# Designing a minibinder for a CBM20 domain-containing protein

The target is a CBM20 domain-containing protein from Verrucomicrobiota.

Target sequence: MKKTTTKITKAASSSSRPAAARPARKAPAKKPAARTTSTKINATIDVGFGNTLYIRGEGPGLSWDRGLAMDCTADDQWTITISDAATPIVFKFLLNDTTWCAGNDYTVEPGGSTTVTPIF

Starting minibinder: NYYYYYYEFYYYYYRFLRRLRQLLRQIRYYKRQGGEKARRKLKRLYDELISAFQQFYRFLRQQ

Here is the predicted structure of the unmutated complex.
Amino acid sequence: MKKTTTKITKAASSSSRPAAARPARKAPAKKPAARTTSTKINATIDVGFGNTLYIRGEGPGLSWDRGLAMDCTADDQWTITISDAATPIVFKFLLNDTTWCAGNDYTVEPGGSTTVTPIF
Amino acid sequence: NYYYYYYEFYYYYYRFLRRLRQLLRQIRYYKRQGGEKARRKLKRLYDELISAFQQFYRFLRQQ
């Protein structure tokens, strides 16, 4: 059985055009910088009076070296919103930015929302 | 009640040992990897190891 092969020739074209009186904006919005992604991370845990849950990780405004204090919305509810994530956020929790929770790192997709219960 | 203290101690002790095993396995893995990403992960893993010992020591003090 014989296989027939077709060859496709493609022509590359270049064009030049006279410039208009104003510069043409050749900036296609392939990735609009004005569009923001809001990613929400929640933790359900009561860490005791006087303690604060912190988050460290990889993502906009996050670092593995220094945590951000999460917002306490109830006795056992903590939240933080991360803007402008373009890749999955990897994170973990700390008590008072000193004591790591157990287990593996957590992840959340950009624009997503997750609620987890860390174990200390 | 003695039996409650016995079960509580061994529960936290074995949980601590499991955590320790996981951390040591990860430390060995990243020591073999090398490179900047591995060094950053190792720094965090050592900090997590210290944190795990401090948590277990704190539990022992509360007994």

Every structure and binding outcome here is a prediction from modelled complexes, not a measurement.

Round 1. Is the D47E variant worth pursuing for binding? Prediction: not for binding, which is about unchanged. On the binder's second helix, E47 keeps the hydrogen bond to target W100 and reaches a salt bridge with target R56. Binder Q55, however, loses its hydrogen bond to the target's F120 backbone, which may offset the gain. The starting design remains the parent, the best design so far.

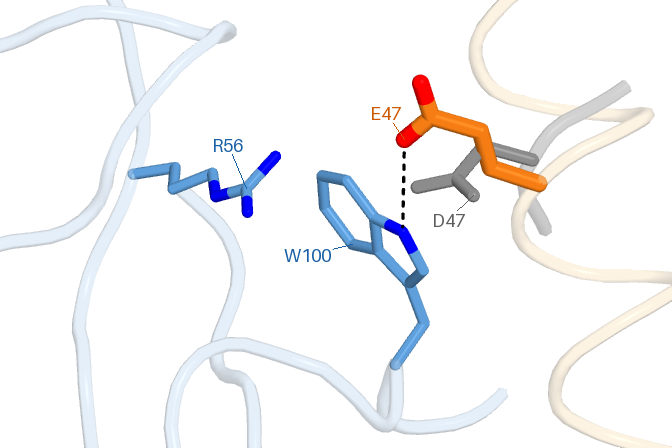
D47E near target R56 and W100, with the old side chain gray, the new one orange and target residues blue. In every panel, a dashed line is a polar contact in that particular model; some don't hold up in repeat predictions, and the text doesn't count them.

Round 2. Would you expect R19N to help this binder engage the target? Prediction: yes, a great deal. This first-helix position rests against target A102 before and after, and binder R15 now also meets target I119. A short, neutral side chain may fit this loop better than a long, charged one, though the contacts hardly explain so large a gain. This becomes the parent.

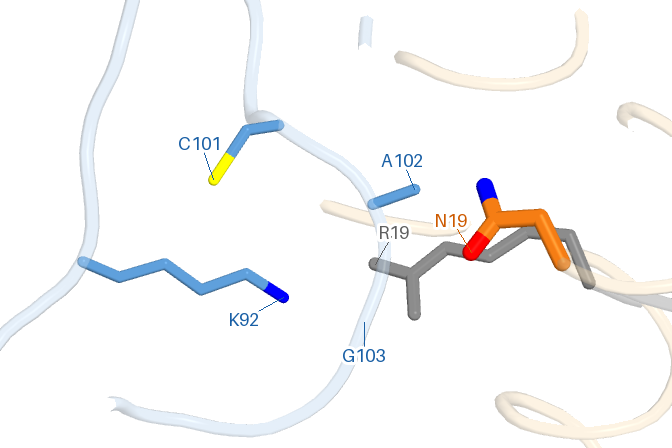
R19N beside target K92, C101, A102 and G103.

Round 3. Do Y5N, Y12R and Q22H make a better or a worse binder? Prediction: a better one. Binder positions 5, in a loop, and 12, in the first helix, make no lasting target contact either way. H22 keeps glutamine's hydrogen bond to target N104 and adds packing against G103, while binder R58 gains a hydrogen bond to target T99. The ring may help, but no change is tested alone. All three carry forward.

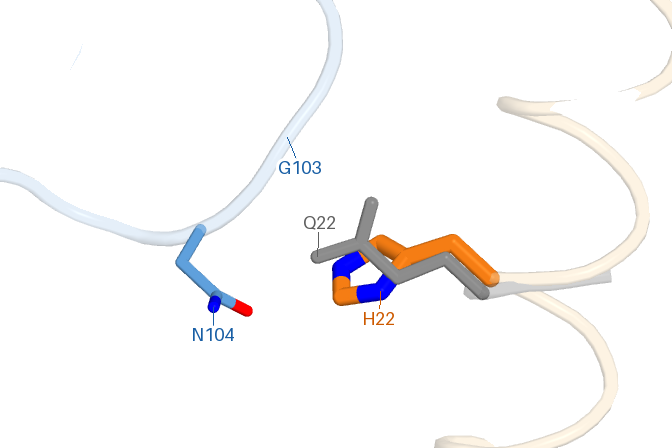
Q22H beside target G103 and N104.

Round 4. Is the variant with R12K, K41Q and D47N worth pursuing? Prediction: no, it binds far worse, with no reliable placement on the target. In the parent, R12 has no stable contact and D47 only grazes target W100, but K41 forms a salt bridge with target D105. Neutral glutamine cannot replace that charge, making it a plausible but unproven culprit. The parent stays.

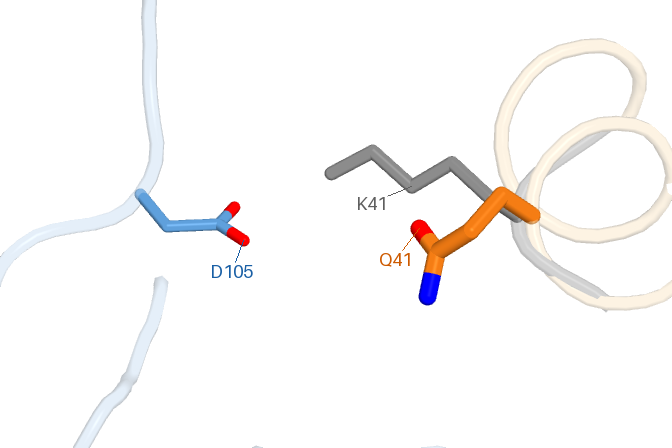
K41Q near target D105, with the variant laid onto the parent's pose.

Round 5. Would you expect R44L, D47E and E48Q to help engagement? Prediction: no, they hinder it severely, and the binding mode becomes uncertain. Binder R44 lies against target W64 and W100 and pairs with D105. Binder E48 lies against target W100 and K92 and pairs with that lysine. D47E was tolerated earlier, so removing these charges is the likelier cause. The parent is kept.

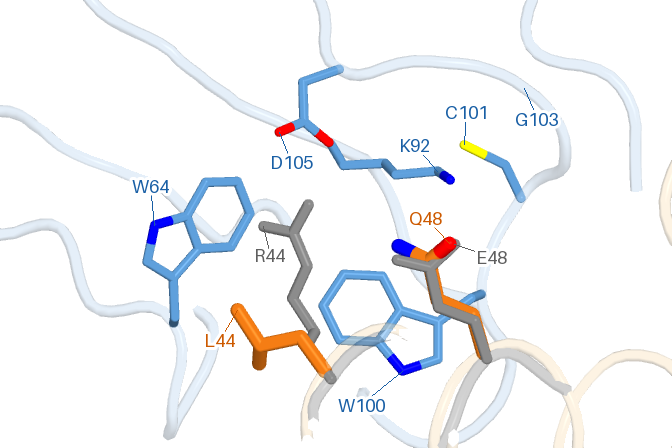
R44L and E48Q, laid onto the parent's pose, among target W64, K92, W100, C101, G103 and D105.

Round 6. Does S51I make a better or a worse binder? Prediction: a much worse one, without a dependable pose. Binder S51, on the second helix, nestles against target W100 and hydrogen-bonds to its backbone. Isoleucine lacks the hydroxyl, and its branched bulk probably crowds this close approach. Serine stays.

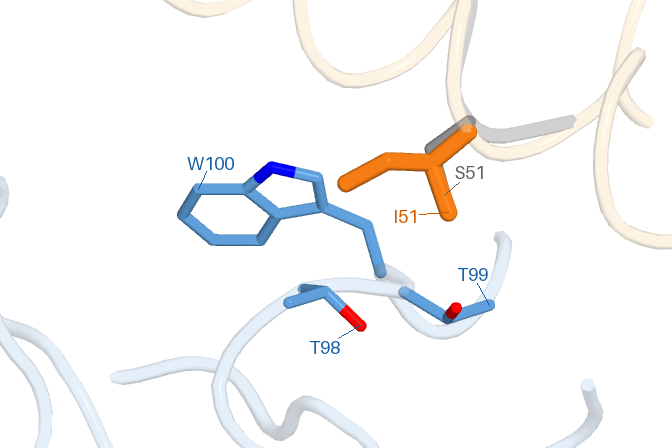
S51I, laid onto the parent's pose, beside target T98, T99 and W100.

Round 7. Are Q54K and Q55I worth pursuing? Prediction: yes, the pair binds better. Binder position 54 previously had no lasting contact, but lysine packs against target T99 and hydrogen-bonds to it. I55 covers target T99 and F120 as glutamine did, with a nonpolar surface that may suit the aromatic ring better. Binder S51 also gains contact with T99, although H22, E48 and R58 lose some of their target contacts. Both changes enter the parent.

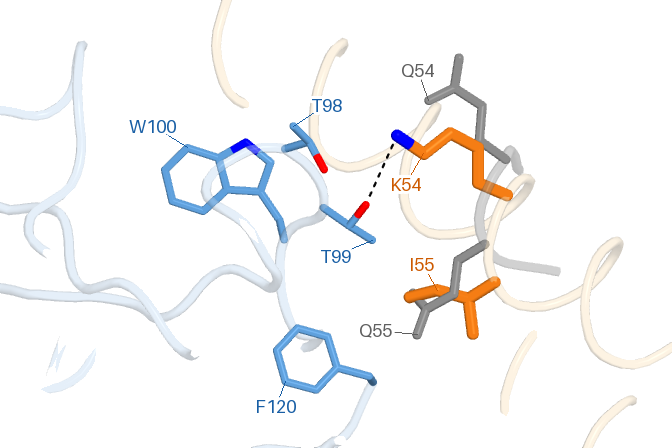
Q54K and Q55I beside target T98, T99, W100 and F120.

Round 8. Should H22Q and R40K help the binder engage? Prediction: no, they hinder it greatly. Binder residue 22 gives up its hydrogen bond to target N104 and instead meets W64 and hydrogen-bonds to D105, suggesting a shifted pose. Binder position 40 has no persistent contact either way, so suspicion falls mainly on losing histidine. Neither change is kept.

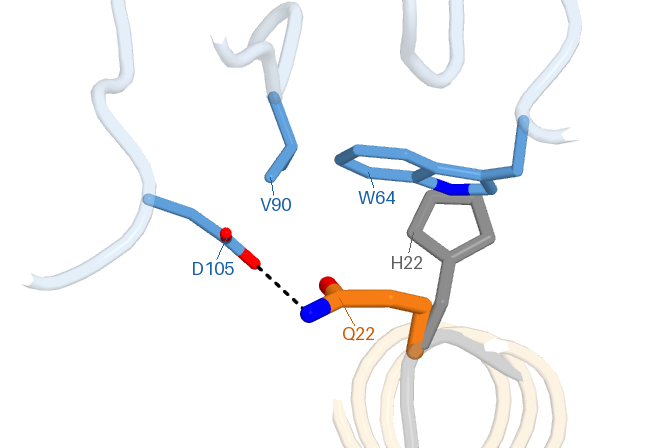
H22Q near target W64, V90 and D105, with the parent laid onto the new pose.

Round 9. Do H22L and I55K give a better or a worse binder? Prediction: a worse one. L22 touches target G103 but cannot hydrogen-bond to N104. K55 retains the packing against target T99 and F120 and adds a hydrogen bond to the F120 backbone. Binder N19 gains one to the target's G103 backbone, while binder S51 loses contact with T99. The new bonds apparently do not repay the loss of histidine, isoleucine or both. The parent stands.

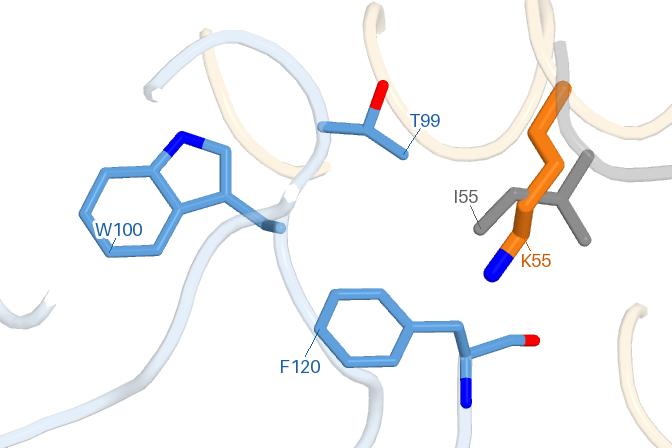
I55K beside target T99, W100 and F120.

Round 10. Is the variant with R15I, R25E and I50A worth pursuing? Prediction: yes, it binds better. Binder R15 packed against target I119 and hydrogen-bonded to the F120 backbone, whereas I15 only brushes I119. Binder R12 takes over that bond, N19 bonds to the target's G103 backbone, and H22 regains contact with G103. Binder positions 25 and 50 still make no regular contact. The first helix may be seating better, though no single change can take credit. This is the new parent.

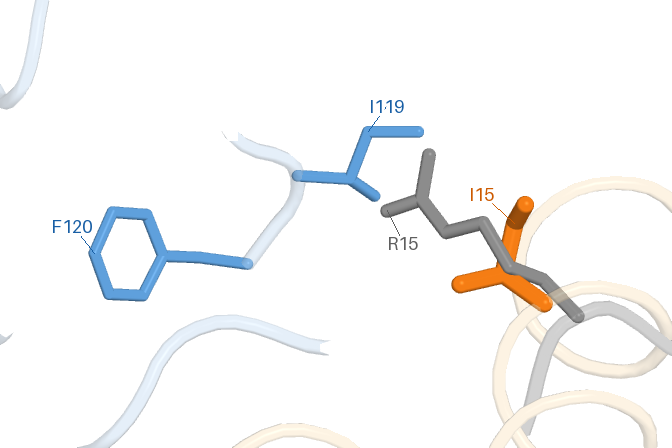
R15I beside target I119 and F120.

Round 11. Would you expect R12Y, E36P and R58E to help engagement? Prediction: no, they hinder it. Y12 loses arginine's hydrogen bond to the target's F120 backbone, and E58 loses a faint touch on target L95. Binder position 36 has no steady contact, but proline could disturb the second helix. Any of these may contribute, and none is kept.

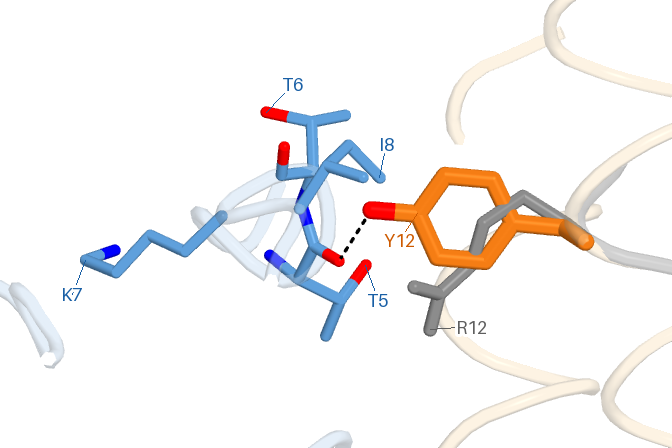
R12Y with target T5, T6, K7 and I8, with the parent laid onto the new pose.

Round 12. Do E48L, S51T and I55T make a better or a worse binder? Prediction: a far worse one, with no trustworthy pose. Leucine cannot form the salt bridge to target K92, and T55 offers less nonpolar surface to target F120. T51 keeps a hydroxyl but, like isoleucine, branches close to the backbone, perhaps crowding target W100. The effects cannot be separated, and the parent stays.

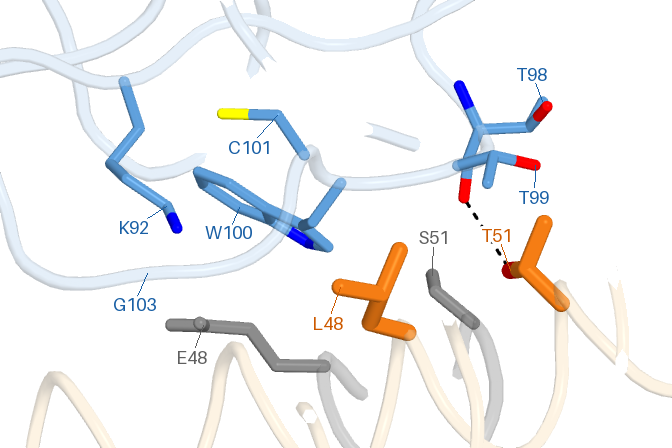
E48L and S51T among target K92, T98, T99, W100, C101 and G103.

Round 13. Is H22Y worth pursuing? Prediction: not for binding, which stays comparable. Like histidine, tyrosine lies against target G103 and N104, and it hydrogen-bonds to N104. A flat, polar ring seems to suit this loop, which fits the poorer results for variants with glutamine or leucine here. The parent keeps H22.

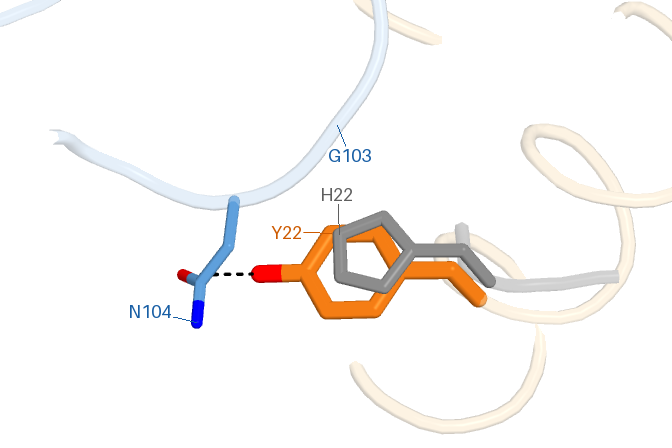
H22Y beside target G103 and N104.

Round 14. Should N19Y, D47M and S51T help the binder engage? Prediction: no, they hinder it badly, leaving its placement in doubt. Tyrosine may be too large where binder N19 meets target A102 and the G103 backbone. Threonine again replaces the serine tucked against target T99 and W100. Binder D47 only skims W100, making it a weaker suspect. All three are dropped.

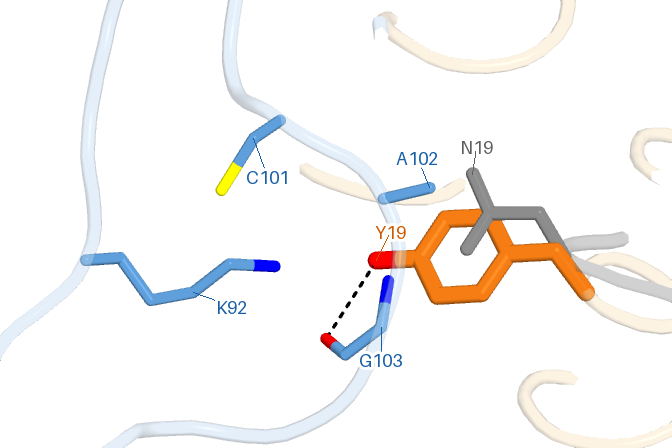
N19Y beside target K92, C101, A102 and G103.

Round 15. Do R12Y, H22Q and I55Q give a better or a worse binder? Prediction: a much worse one. Y12 loses the bond to target F120, and Q22 scarcely reaches target G103 and N104. Q55 still covers target T99 and F120 and bonds to the W100 backbone, and binder Q26 bonds to target N104. Yet binder S51 loses its packing on target T99, and K54 its hydrogen bond there. These reversions together seem to loosen both helices' grip, so the parent stays.

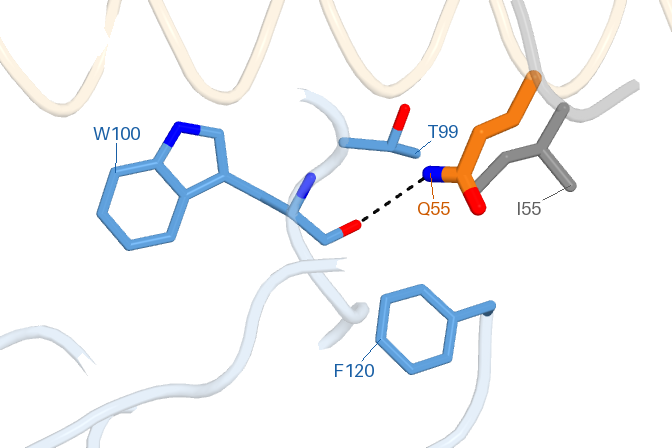
I55Q beside target T99, W100 and F120.

Round 16. Is E48V worth pursuing? Prediction: no, it binds far worse, and no convincing pose emerges. Although binder E48 sits near the like-charged target D105, it pairs with K92 and packs against K92 and W100. Valine has neither the charge nor the reach. Variants with glutamine or leucine here also fared badly, suggesting that the charge matters. E48 remains.

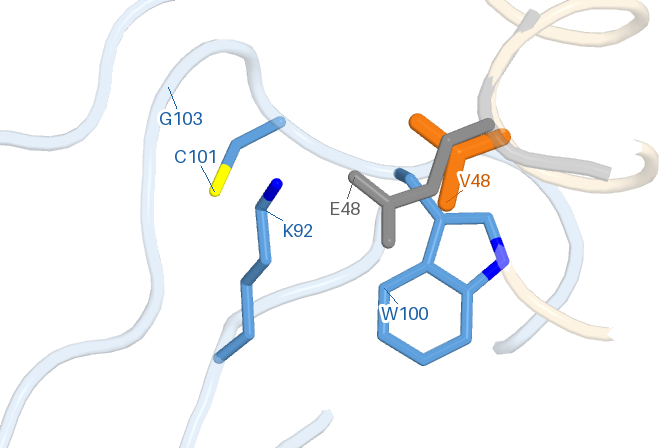
E48V, laid onto the parent's pose, near target K92, W100, C101 and G103.

Round 17. Would you expect N19P to help engagement? Prediction: no, it hinders it greatly. Proline loses the packing against target A102 and the hydrogen bond to G103, and may bend the first helix. Binder R58 replaces R12 at the target's F120 backbone, H22 leaves target G103, and K41 loses its salt bridge with target D105. The parent is kept.

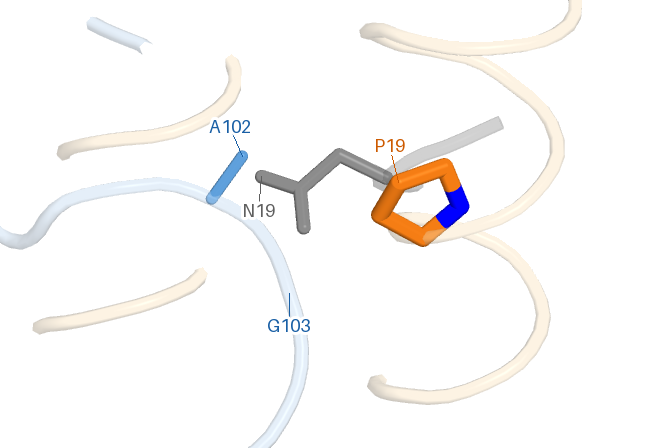
N19P beside target A102 and G103.

The best design overall comes from round 10. It carries Y5N, Y12R, R15I, R19N, Q22H, R25E, I50A, Q54K and Q55I, and is predicted to bind far better than the start, with a confidently modelled interface.

Final minibinder: NYYYNYYEFYYRYYIFLRNLRHLLEQIRYYKRQGGEKARRKLKRLYDELASAFKIFYRFLRQQ

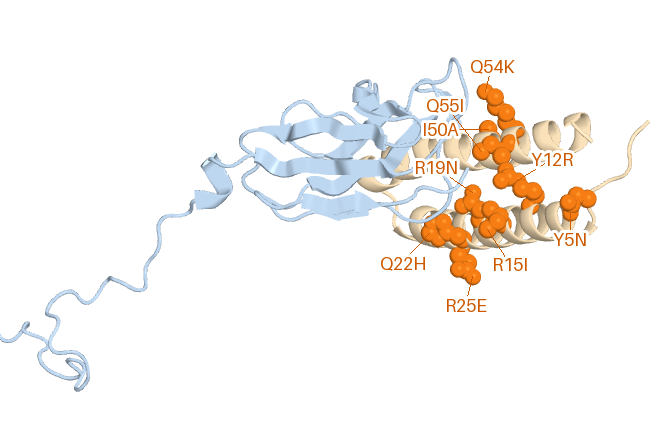
The final complex, with the target pale blue, the binder pale orange and side chains that differ from the start as orange spheres.

What does this target want? The predictions favor a second helix that surrounds target W100 with a small serine at 51, a glutamate at 48 facing target K92, and an arginine at 44 that also reaches target W64. Positive charges at binder 41 and 44 complement target D105. Farther along, binder K54 and nonpolar I55 cover target T99 and F120.

On the first helix, the predictions favor a compact asparagine at 19 and a polar ring at 22 against the target's A102–N104 loop, with R12 reaching the target's F120 backbone. The evidence is clearest for binder positions 19, 48 and 51, where single changes have large effects; most other preferences rest on grouped changes. The predictions argue against branching at 51, bulk or proline at 19, and neutralizing the salt bridges. An added hydrogen bond or salt bridge does not by itself make a better predicted binder.